The target was an anti-anti-sigma factor from Streptomyces.

Target sequence: MIRYRGSGRATVYLEGEIDRTTVPAVRAALAACVANGVTEIDVELAAVGFCDASGLNVFLEVSQHLAASEGELRLHHPAPVVSRLLDLTGTGFLLAEESSGVEQPPAETTQPSSGAA

Starting minibinder: SSSRRKRVYRLFALFMQYYEDIDAEGAIKTLVELLHIESEEDIRDLYEFLRLMGFDISEEEFYRKLRRVLQ

This is the structural model for those sequences.
Amino acid sequence: MIRYRGSGRATVYLEGEIDRTTVPAVRAALAACVANGVTEIDVELAAVGFCDASGLNVFLEVSQHLAASEGELRLHHPAPVVSRLLDLTGTGFLLAEESSGVEQPPAETTQPSSGAA
Amino acid sequence: SSSRRKRVYRLFALFMQYYEDIDAEGAIKTLVELLHIESEEDIRDLYEFLRLMGFDISEEEFYRKLRRVLQ
């Protein structure tokens, strides 16, 4: 399900398992956002119980594409298994910051941001 | 180093996207050669990664295959 929020923002609600069988549908949903001029995509994972490398690769691909337009893709509420995949692959930069006000502006280009100490 | 291992895992995940014929033993052989597994933590990470890649392998079978590869 895609919820367009205006101002070039959309939220994509995914559910179930993200794997080789379902990735084409996930890719299509994200591509539809891009085709509609969305530059800021929030992916809601609260109802997603599993995500393998094929799903991760789709998120990375779209994230890189959006970065060229000064946008970004953010993952919300990953299950522990999804968080583990992000940690193992060093792709935790895809995670949204949940609540606190972010003091630095979003990256203007592809910039890996790590937590500040 | 840890960042090198993370890069190997990421590149292997990308590789799997194009080749879906590799089985669990082949994946273990490939990753063991690339990662230079030396610690129990490395072994546990490898097992978890294989499960995340969708390999249906039990922990016992994984250790059996790993032991064979490391000999």

All structures and binding outcomes came from computed models of the complex and ratings of their interfaces, not from measurements.

## Step 1: Glu20Tyr

Glu20Tyr, in a binder loop, gave a poorer predicted binder than the starting design. Glu20 had formed a salt bridge with target Arg20, which neutral tyrosine cannot do. The lost charge may have mattered, but the variant could not be placed reliably on the target. The starting design remained the running best.

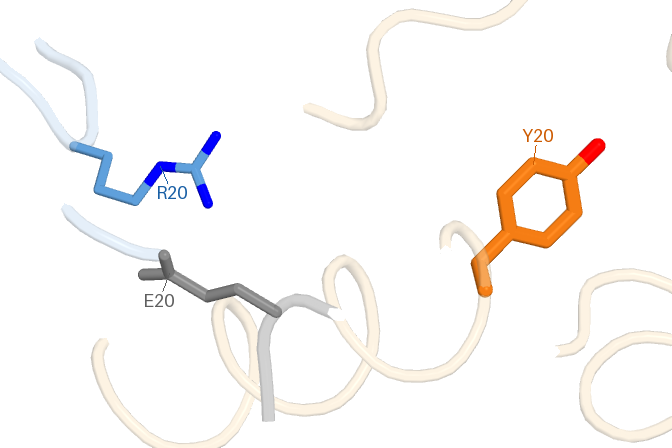
Glu20Tyr laid onto the earlier pose near target Arg20, with the old side chain gray, the new one orange and the target blue. Throughout, dashed lines are the polar contacts of just the one model drawn; the discussion ignores those that don't recur across predictions.

## Step 2: Arg7Glu, Tyr9Phe, Ala13Val

With Arg7Glu, Tyr9Phe and Ala13Val in binder helix 1, predicted affinity increased. Phe9 kept tyrosine's contact with target Thr89 and added Leu88. Val13 retained the backbone hydrogen bond to target Asn57 and newly reached Ala53 and Leu56. Position 7 made no consistent contact before or after. Added nonpolar packing was a plausible cause, though no substitution was isolated. All three were carried forward.

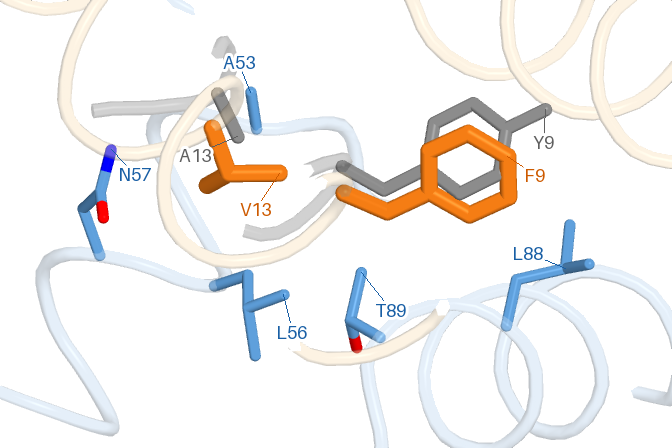
Ala13Val and Tyr9Phe with target Ala53, Leu56, Asn57, Leu88 and Thr89.

## Step 3: Lys6Tyr, Asp45Ala, Leu52Phe

Lys6Tyr in helix 1, with Asp45Ala and Leu52Phe in helix 3, was predicted to be strongly deleterious. Lys6 had formed a salt bridge with target Asp87, hydrogen-bonded to its backbone and lain along Leu88, Thr89 and Gly90. Binder Asp45 had paired with target Arg84, while binder Leu52 rested against target Val81 and Arg84. Removing charged partners may have hurt, but with no dependable binding mode the effects could not be separated.

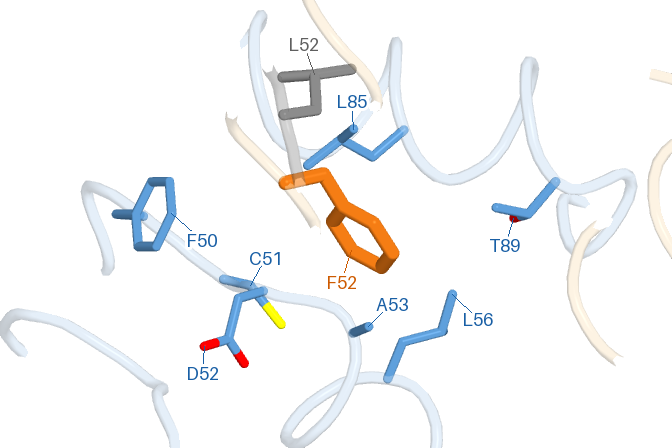
Leu52Phe with target residues including Phe50, Ala53, Leu56 and Leu85.

## Step 4: Lys6Glu, Phe9Met, Arg10Glu

After Lys6Glu, Phe9Met and Arg10Glu in helix 1, the modelled interaction became much weaker. The original residues had all touched target Thr89, with binder Arg10 also reaching target Thr91. The variant's placement was uncertain. Reversing the positive charges could have repelled target Asp87, and flexible methionine may have packed less well than the ring.

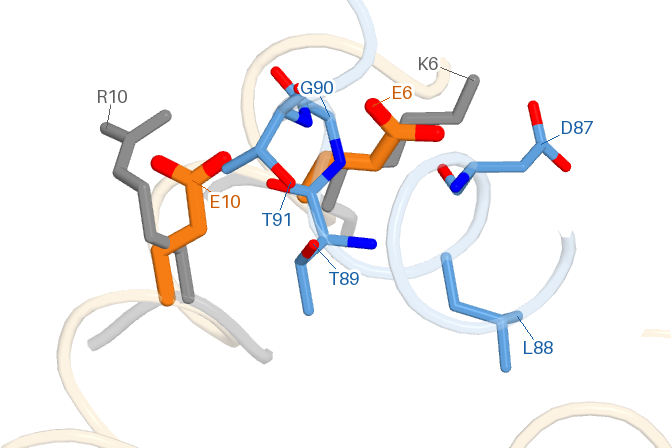
Lys6Glu and Arg10Glu laid onto the earlier pose beside target Asp87 through Thr91.

## Step 5: Lys6Tyr, Leu14Tyr, Phe49Val

Lys6Tyr, Leu14Tyr and Phe49Val produced a far poorer predicted binder. Leu14 in helix 1 had only grazed target Asn57, as Phe49 in helix 3 had target Leu88 and Thr89. No trustworthy arrangement emerged. Lys6Tyr, shared with step 3, was a suspect, although the other changes could have disturbed the binder's own packing.

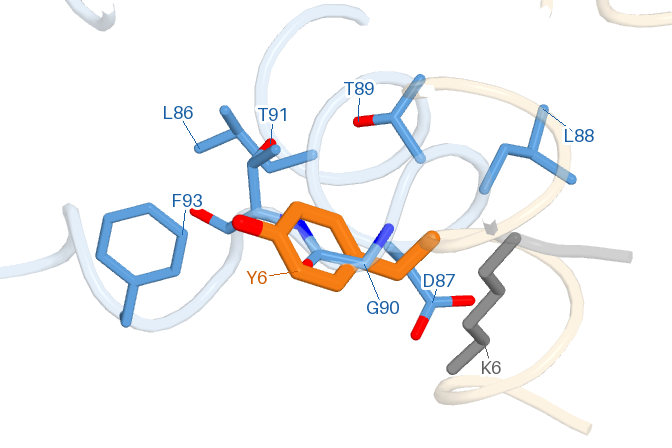
Lys6Tyr laid onto the earlier pose near target Leu86 through Thr91 and Phe93.

## Step 6: Leu35Ile

Leu35Ile, in binder helix 2, greatly increased predicted affinity. Neither side chain held a steady contact with the target, so local contacts did not explain the gain. Elsewhere, binder Val13 gained packing against target Asn57, and binder Met16 against target Ser54 and Asn57. Binder Glu20 lost its salt bridge to target Arg20, and binder Leu52 its contact with target Arg84. Isoleucine branches closer to the backbone and may have adjusted how the helices sat together. This became the running best.

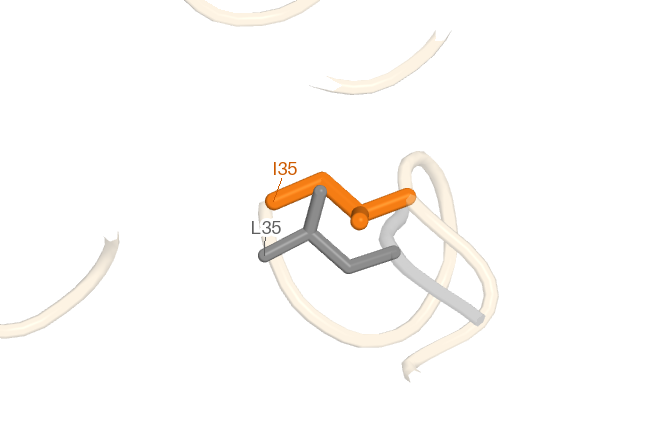
Leu35Ile, with no target residue near enough to be drawn.

## Step 7: Lys6Ile, Asp45Thr, Met53Val

Together, Lys6Ile, Asp45Thr and Met53Val were predicted to be about neutral. Ile6 touched only target Thr89, and Thr45 gave up the salt bridge to target Arg84. Val53, in helix 3, kept methionine's packing against target Ala53 and added a hydrogen bond between their backbones. Binder Gln17 and Leu52 gained contacts, while Val13 and Met16 lost some. The gains may have offset the missing salt bridges. The running best was unchanged.

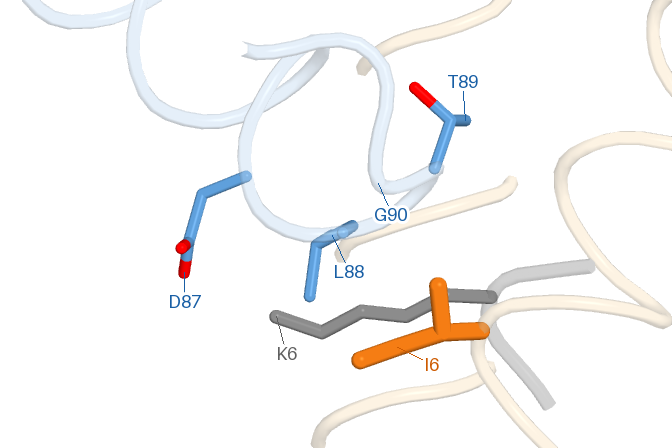
Lys6Ile with target Asp87, Leu88, Thr89 and Gly90.

## Step 8: Lys6Ala

Lys6Ala alone sharply decreased predicted affinity. Alanine still touched target Thr89 but lost the polar bonds to Asp87 and the packing along Leu88 and Gly90. Binder Arg10 also traded target Thr89 for Leu60. Since isoleucine had been tolerated in step 7, side-chain bulk may have mattered alongside charge, though the accompanying substitutions there could have compensated.

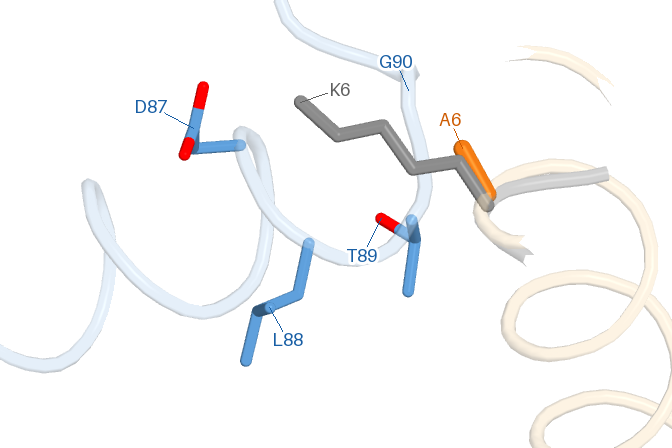
Lys6Ala beside target Asp87 through Gly90.

## Step 9: Leu52His

Leu52His made the modelled interaction much weaker. In the running best, Leu52 lay against target Leu85 and shared a backbone hydrogen bond with target Ala53. The histidine variant could not be positioned with confidence. Its polar ring was probably a poor match for this hydrophobic patch.

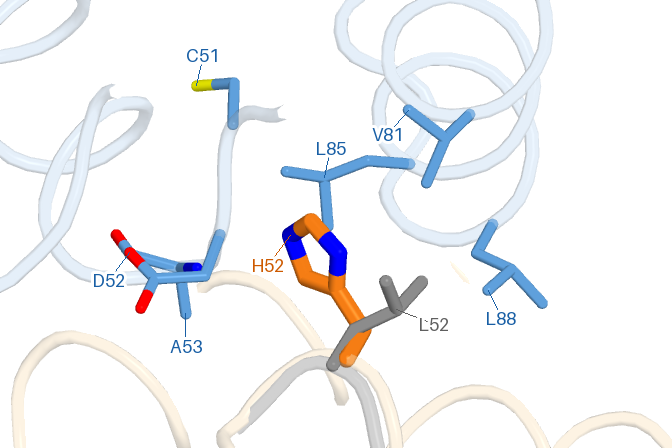
Leu52His laid onto the earlier pose near target Ala53, Val81, Leu85 and Leu88.

## Step 10: Val13Glu

Val13Glu was predicted to be highly deleterious. Valine had nestled among target Ala53, Leu56 and Asn57, whereas the variant's contacts could not be assigned reliably. Burying a carboxylate there, with no positive partner among those residues, would probably cost favorable interactions with water.

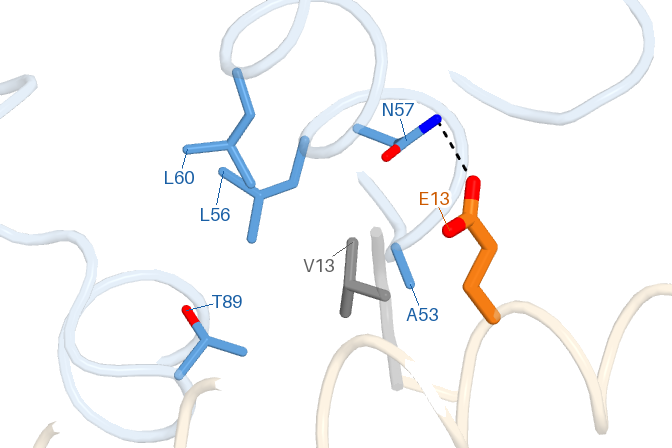
Val13Glu with target Ala53, Leu56, Asn57, Leu60 and Thr89.

## Step 11: Lys6Glu, Ile22Gly, Leu52Met

Combining Lys6Glu, Ile22Gly and Leu52Met yielded a much poorer predicted binder, with no well-defined position on the target. Glu6 would put a like charge beside target Asp87. Binder Ile22 had made no lasting target contact, but glycine could have loosened its loop, and Met52 changed the side chain facing target Leu85. Any of these might have contributed.

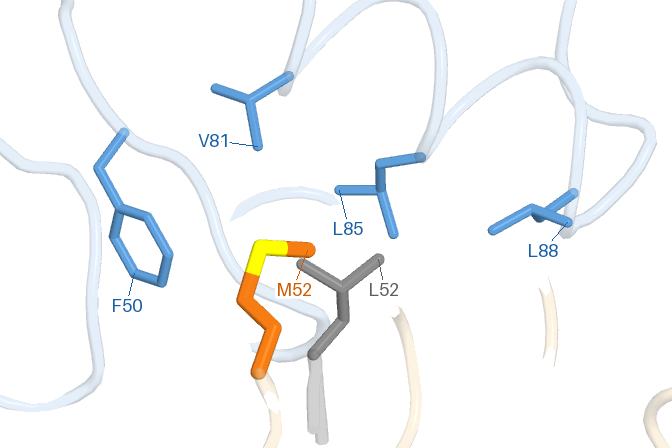
Leu52Met with target Phe50, Val81, Leu85 and Leu88.

## Step 12: Glu48Lys

With Glu48Lys in helix 3, predicted affinity decreased. Glutamate had touched target Arg84 and Leu88 and formed a salt bridge with the arginine; lysine kept only the Leu88 contact. Binder Asp45 also lost its bridge to target Arg84, while binder Leu14 newly reached target Gln64. The result suggested that Arg84 favored acidic neighbors on this helix.

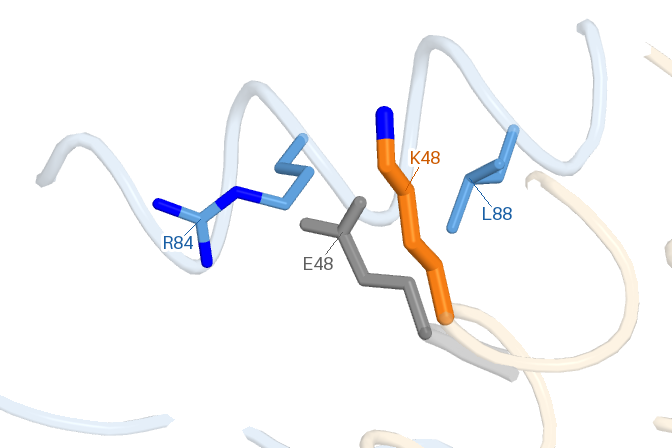
Glu48Lys with target Arg84 and Leu88.

## Step 13: Lys6Ala, Glu7Arg, Glu48Arg

Lys6Ala, Glu7Arg and Glu48Arg greatly weakened the modelled interaction and left its geometry uncertain. Position 7, which had no regular target contact, simply reverted to its starting residue. The others repeated the truncation of step 8 and the charge reversal of step 12, so losing the partners of target Asp87 and Arg84 was a likely explanation.

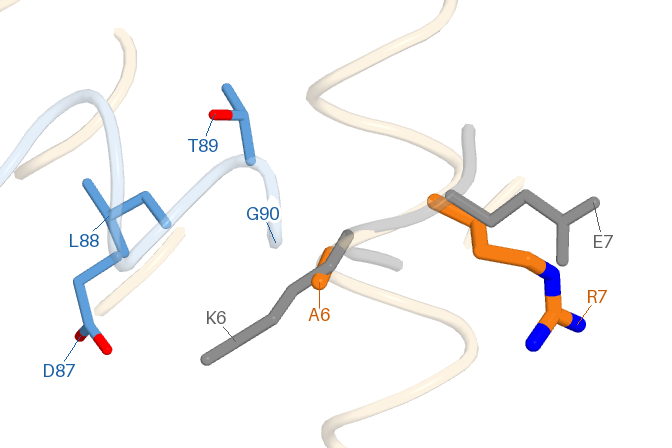
Lys6Ala and Glu7Arg with target Asp87 through Gly90.

## Step 14: Arg10Leu

Arg10Leu caused a large decrease in predicted affinity. Leucine touched target Thr89 and Thr91 just as arginine had, so those contacts did not account for it. Farther along helix 1, Val13 lost packing against target Asn57, and Met16 against target Ala53 and Ser54, although binder Leu52 regained target Arg84. A small shift of the helix may have been responsible.

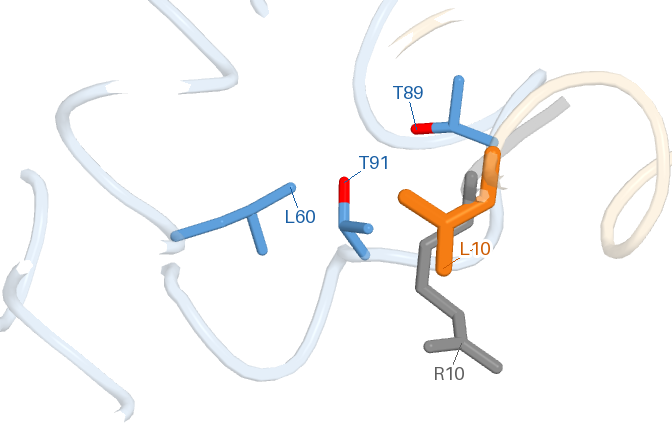
Arg10Leu with target Leu60, Thr89 and Thr91.

## Step 15: Arg10Ala, Val13Pro, Glu48Arg

The variant carrying Arg10Ala, Val13Pro and Glu48Arg was a far poorer predicted binder. No convincing complex emerged, but each change had a possible cost. Alanine lacked arginine's reach toward target Thr89 and Thr91, proline could distort helix 1 where it met target Asn57, and Arg48 would face the like charge of target Arg84.

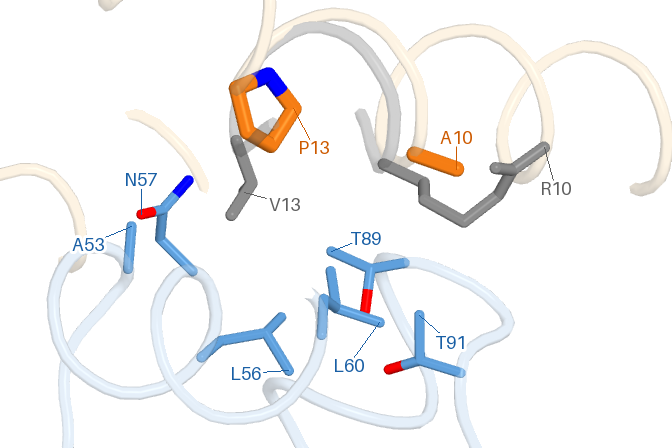
Val13Pro and Arg10Ala laid onto the earlier pose near target Ala53, Leu56, Asn57, Thr89 and Thr91.

## Step 16: Phe9Met, Val13Arg, Asp45Ala

Phe9Met, Val13Arg and Asp45Ala were jointly predicted to be very deleterious, and the binding mode was unresolved. Arginine was probably too long and polar for valine's site beside target Ala53 and Leu56. However, the binder also lost its ring against target Leu88 and Thr89 and an acidic partner for Arg84, so the cause was not isolated.

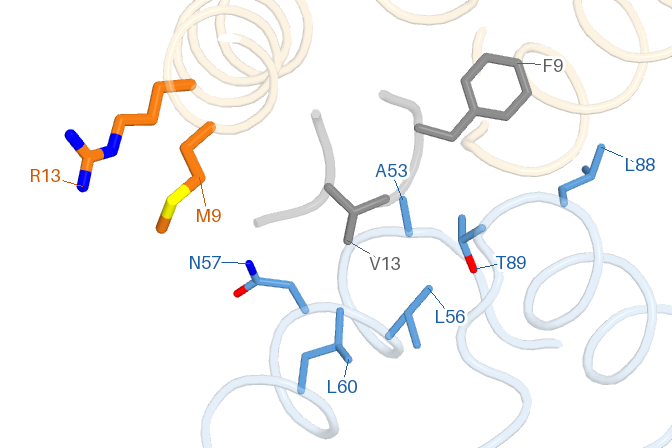
Val13Arg and Phe9Met laid onto the earlier pose near target Ala53, Leu56, Asn57, Leu88 and Thr89.

## Step 17: Val13Pro, Leu14Lys, Leu52Gln

Following Val13Pro, Leu14Lys and Leu52Gln, predicted affinity decreased steeply. In the running best, Leu14 touched target Leu60 and made a backbone hydrogen bond to Asn57. The variant sat differently on the target: Pro13 and Lys14 held no persistent contacts, and Gln52 only brushed target Val81. Lost hydrophobic packing and a proline within helix 1 plausibly undermined the earlier arrangement.

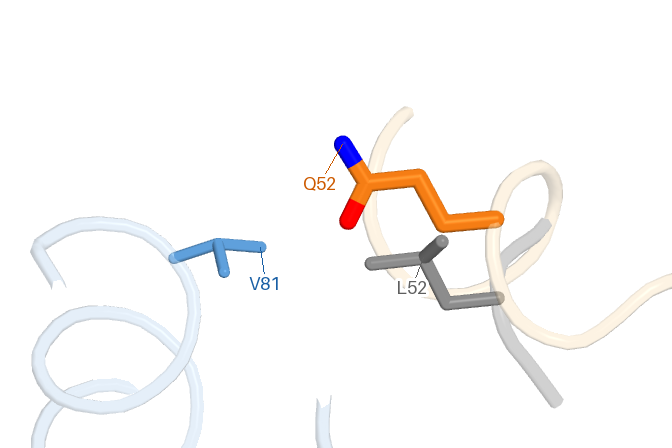
Leu52Gln near target Val81, with the old binder laid onto the new pose.

## Step 18: Leu52Phe

Leu52Phe alone made the modelled interaction stronger. Phenylalanine kept the backbone hydrogen bond to target Ala53 and the contact with Leu85, and extended to Val81, Arg84 and Leu88. The larger nonpolar ring apparently covered this patch more fully. The loss in step 3 therefore probably reflected the accompanying substitutions or the earlier background. This became the running best.

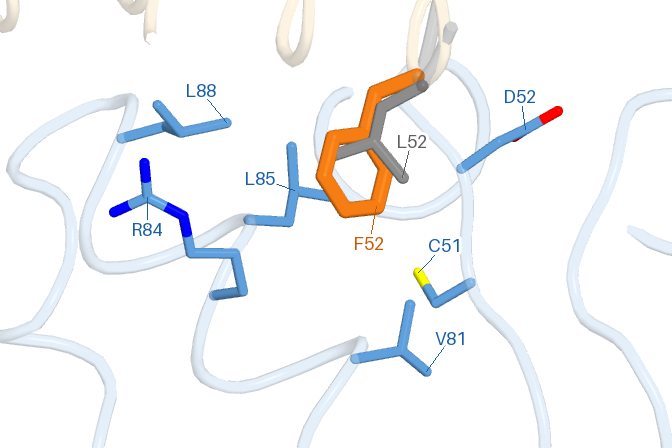
Leu52Phe with target Cys51, Asp52, Val81, Arg84, Leu85 and Leu88.

## Final design and target preferences

The overall best carried Arg7Glu, Tyr9Phe, Ala13Val, Leu35Ile and Leu52Phe. It was a far better predicted binder than the start, with a confidently modelled interface.

Final sequence: SSSRRKEVFRLFVLFMQYYEDIDAEGAIKTLVELIHIESEEDIRDLYEFLRFMGFDISEEEFYRKLRRVLQ

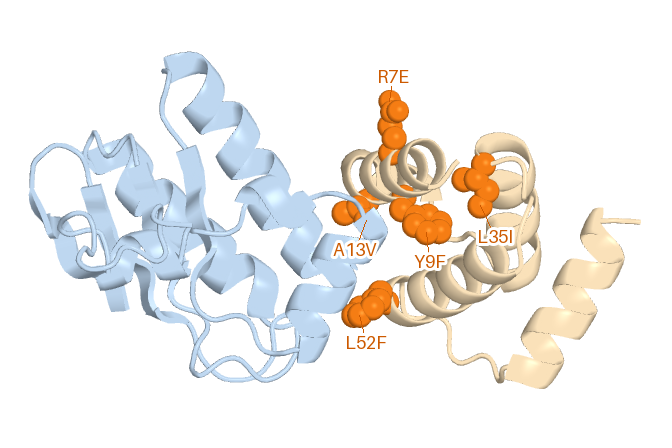
The whole final complex, with the target pale blue, the binder pale orange and side chains that differ from the start as orange spheres.

Binder helices 1 and 3 carried the interface. On helix 1, the predictions favored Lys6 against target Asp87 through Gly90, and arginine over leucine at position 10. They favored nonpolar Phe9 against target Leu88 and Thr89 and compact Val13 against target Ala53, Leu56 and Asn57, though these arrived together. Binder Leu14 and Met16 added contacts around target Asn57.

On helix 3, the predictions favored a large hydrophobic ring at position 52 and acidic residues facing target Arg84, with clearer evidence for Glu48 than for Asp45. Binder Phe49 and Met53 supplied packing against target Thr89 and Ala53, respectively. Away from the interface, isoleucine was preferred to leucine at position 35.

The predictions disfavored alanine at binder position 6, charge at 13, positive charge at 48 and polar residues at 52. Proline at 13 also fared poorly, though it was tested only in combinations.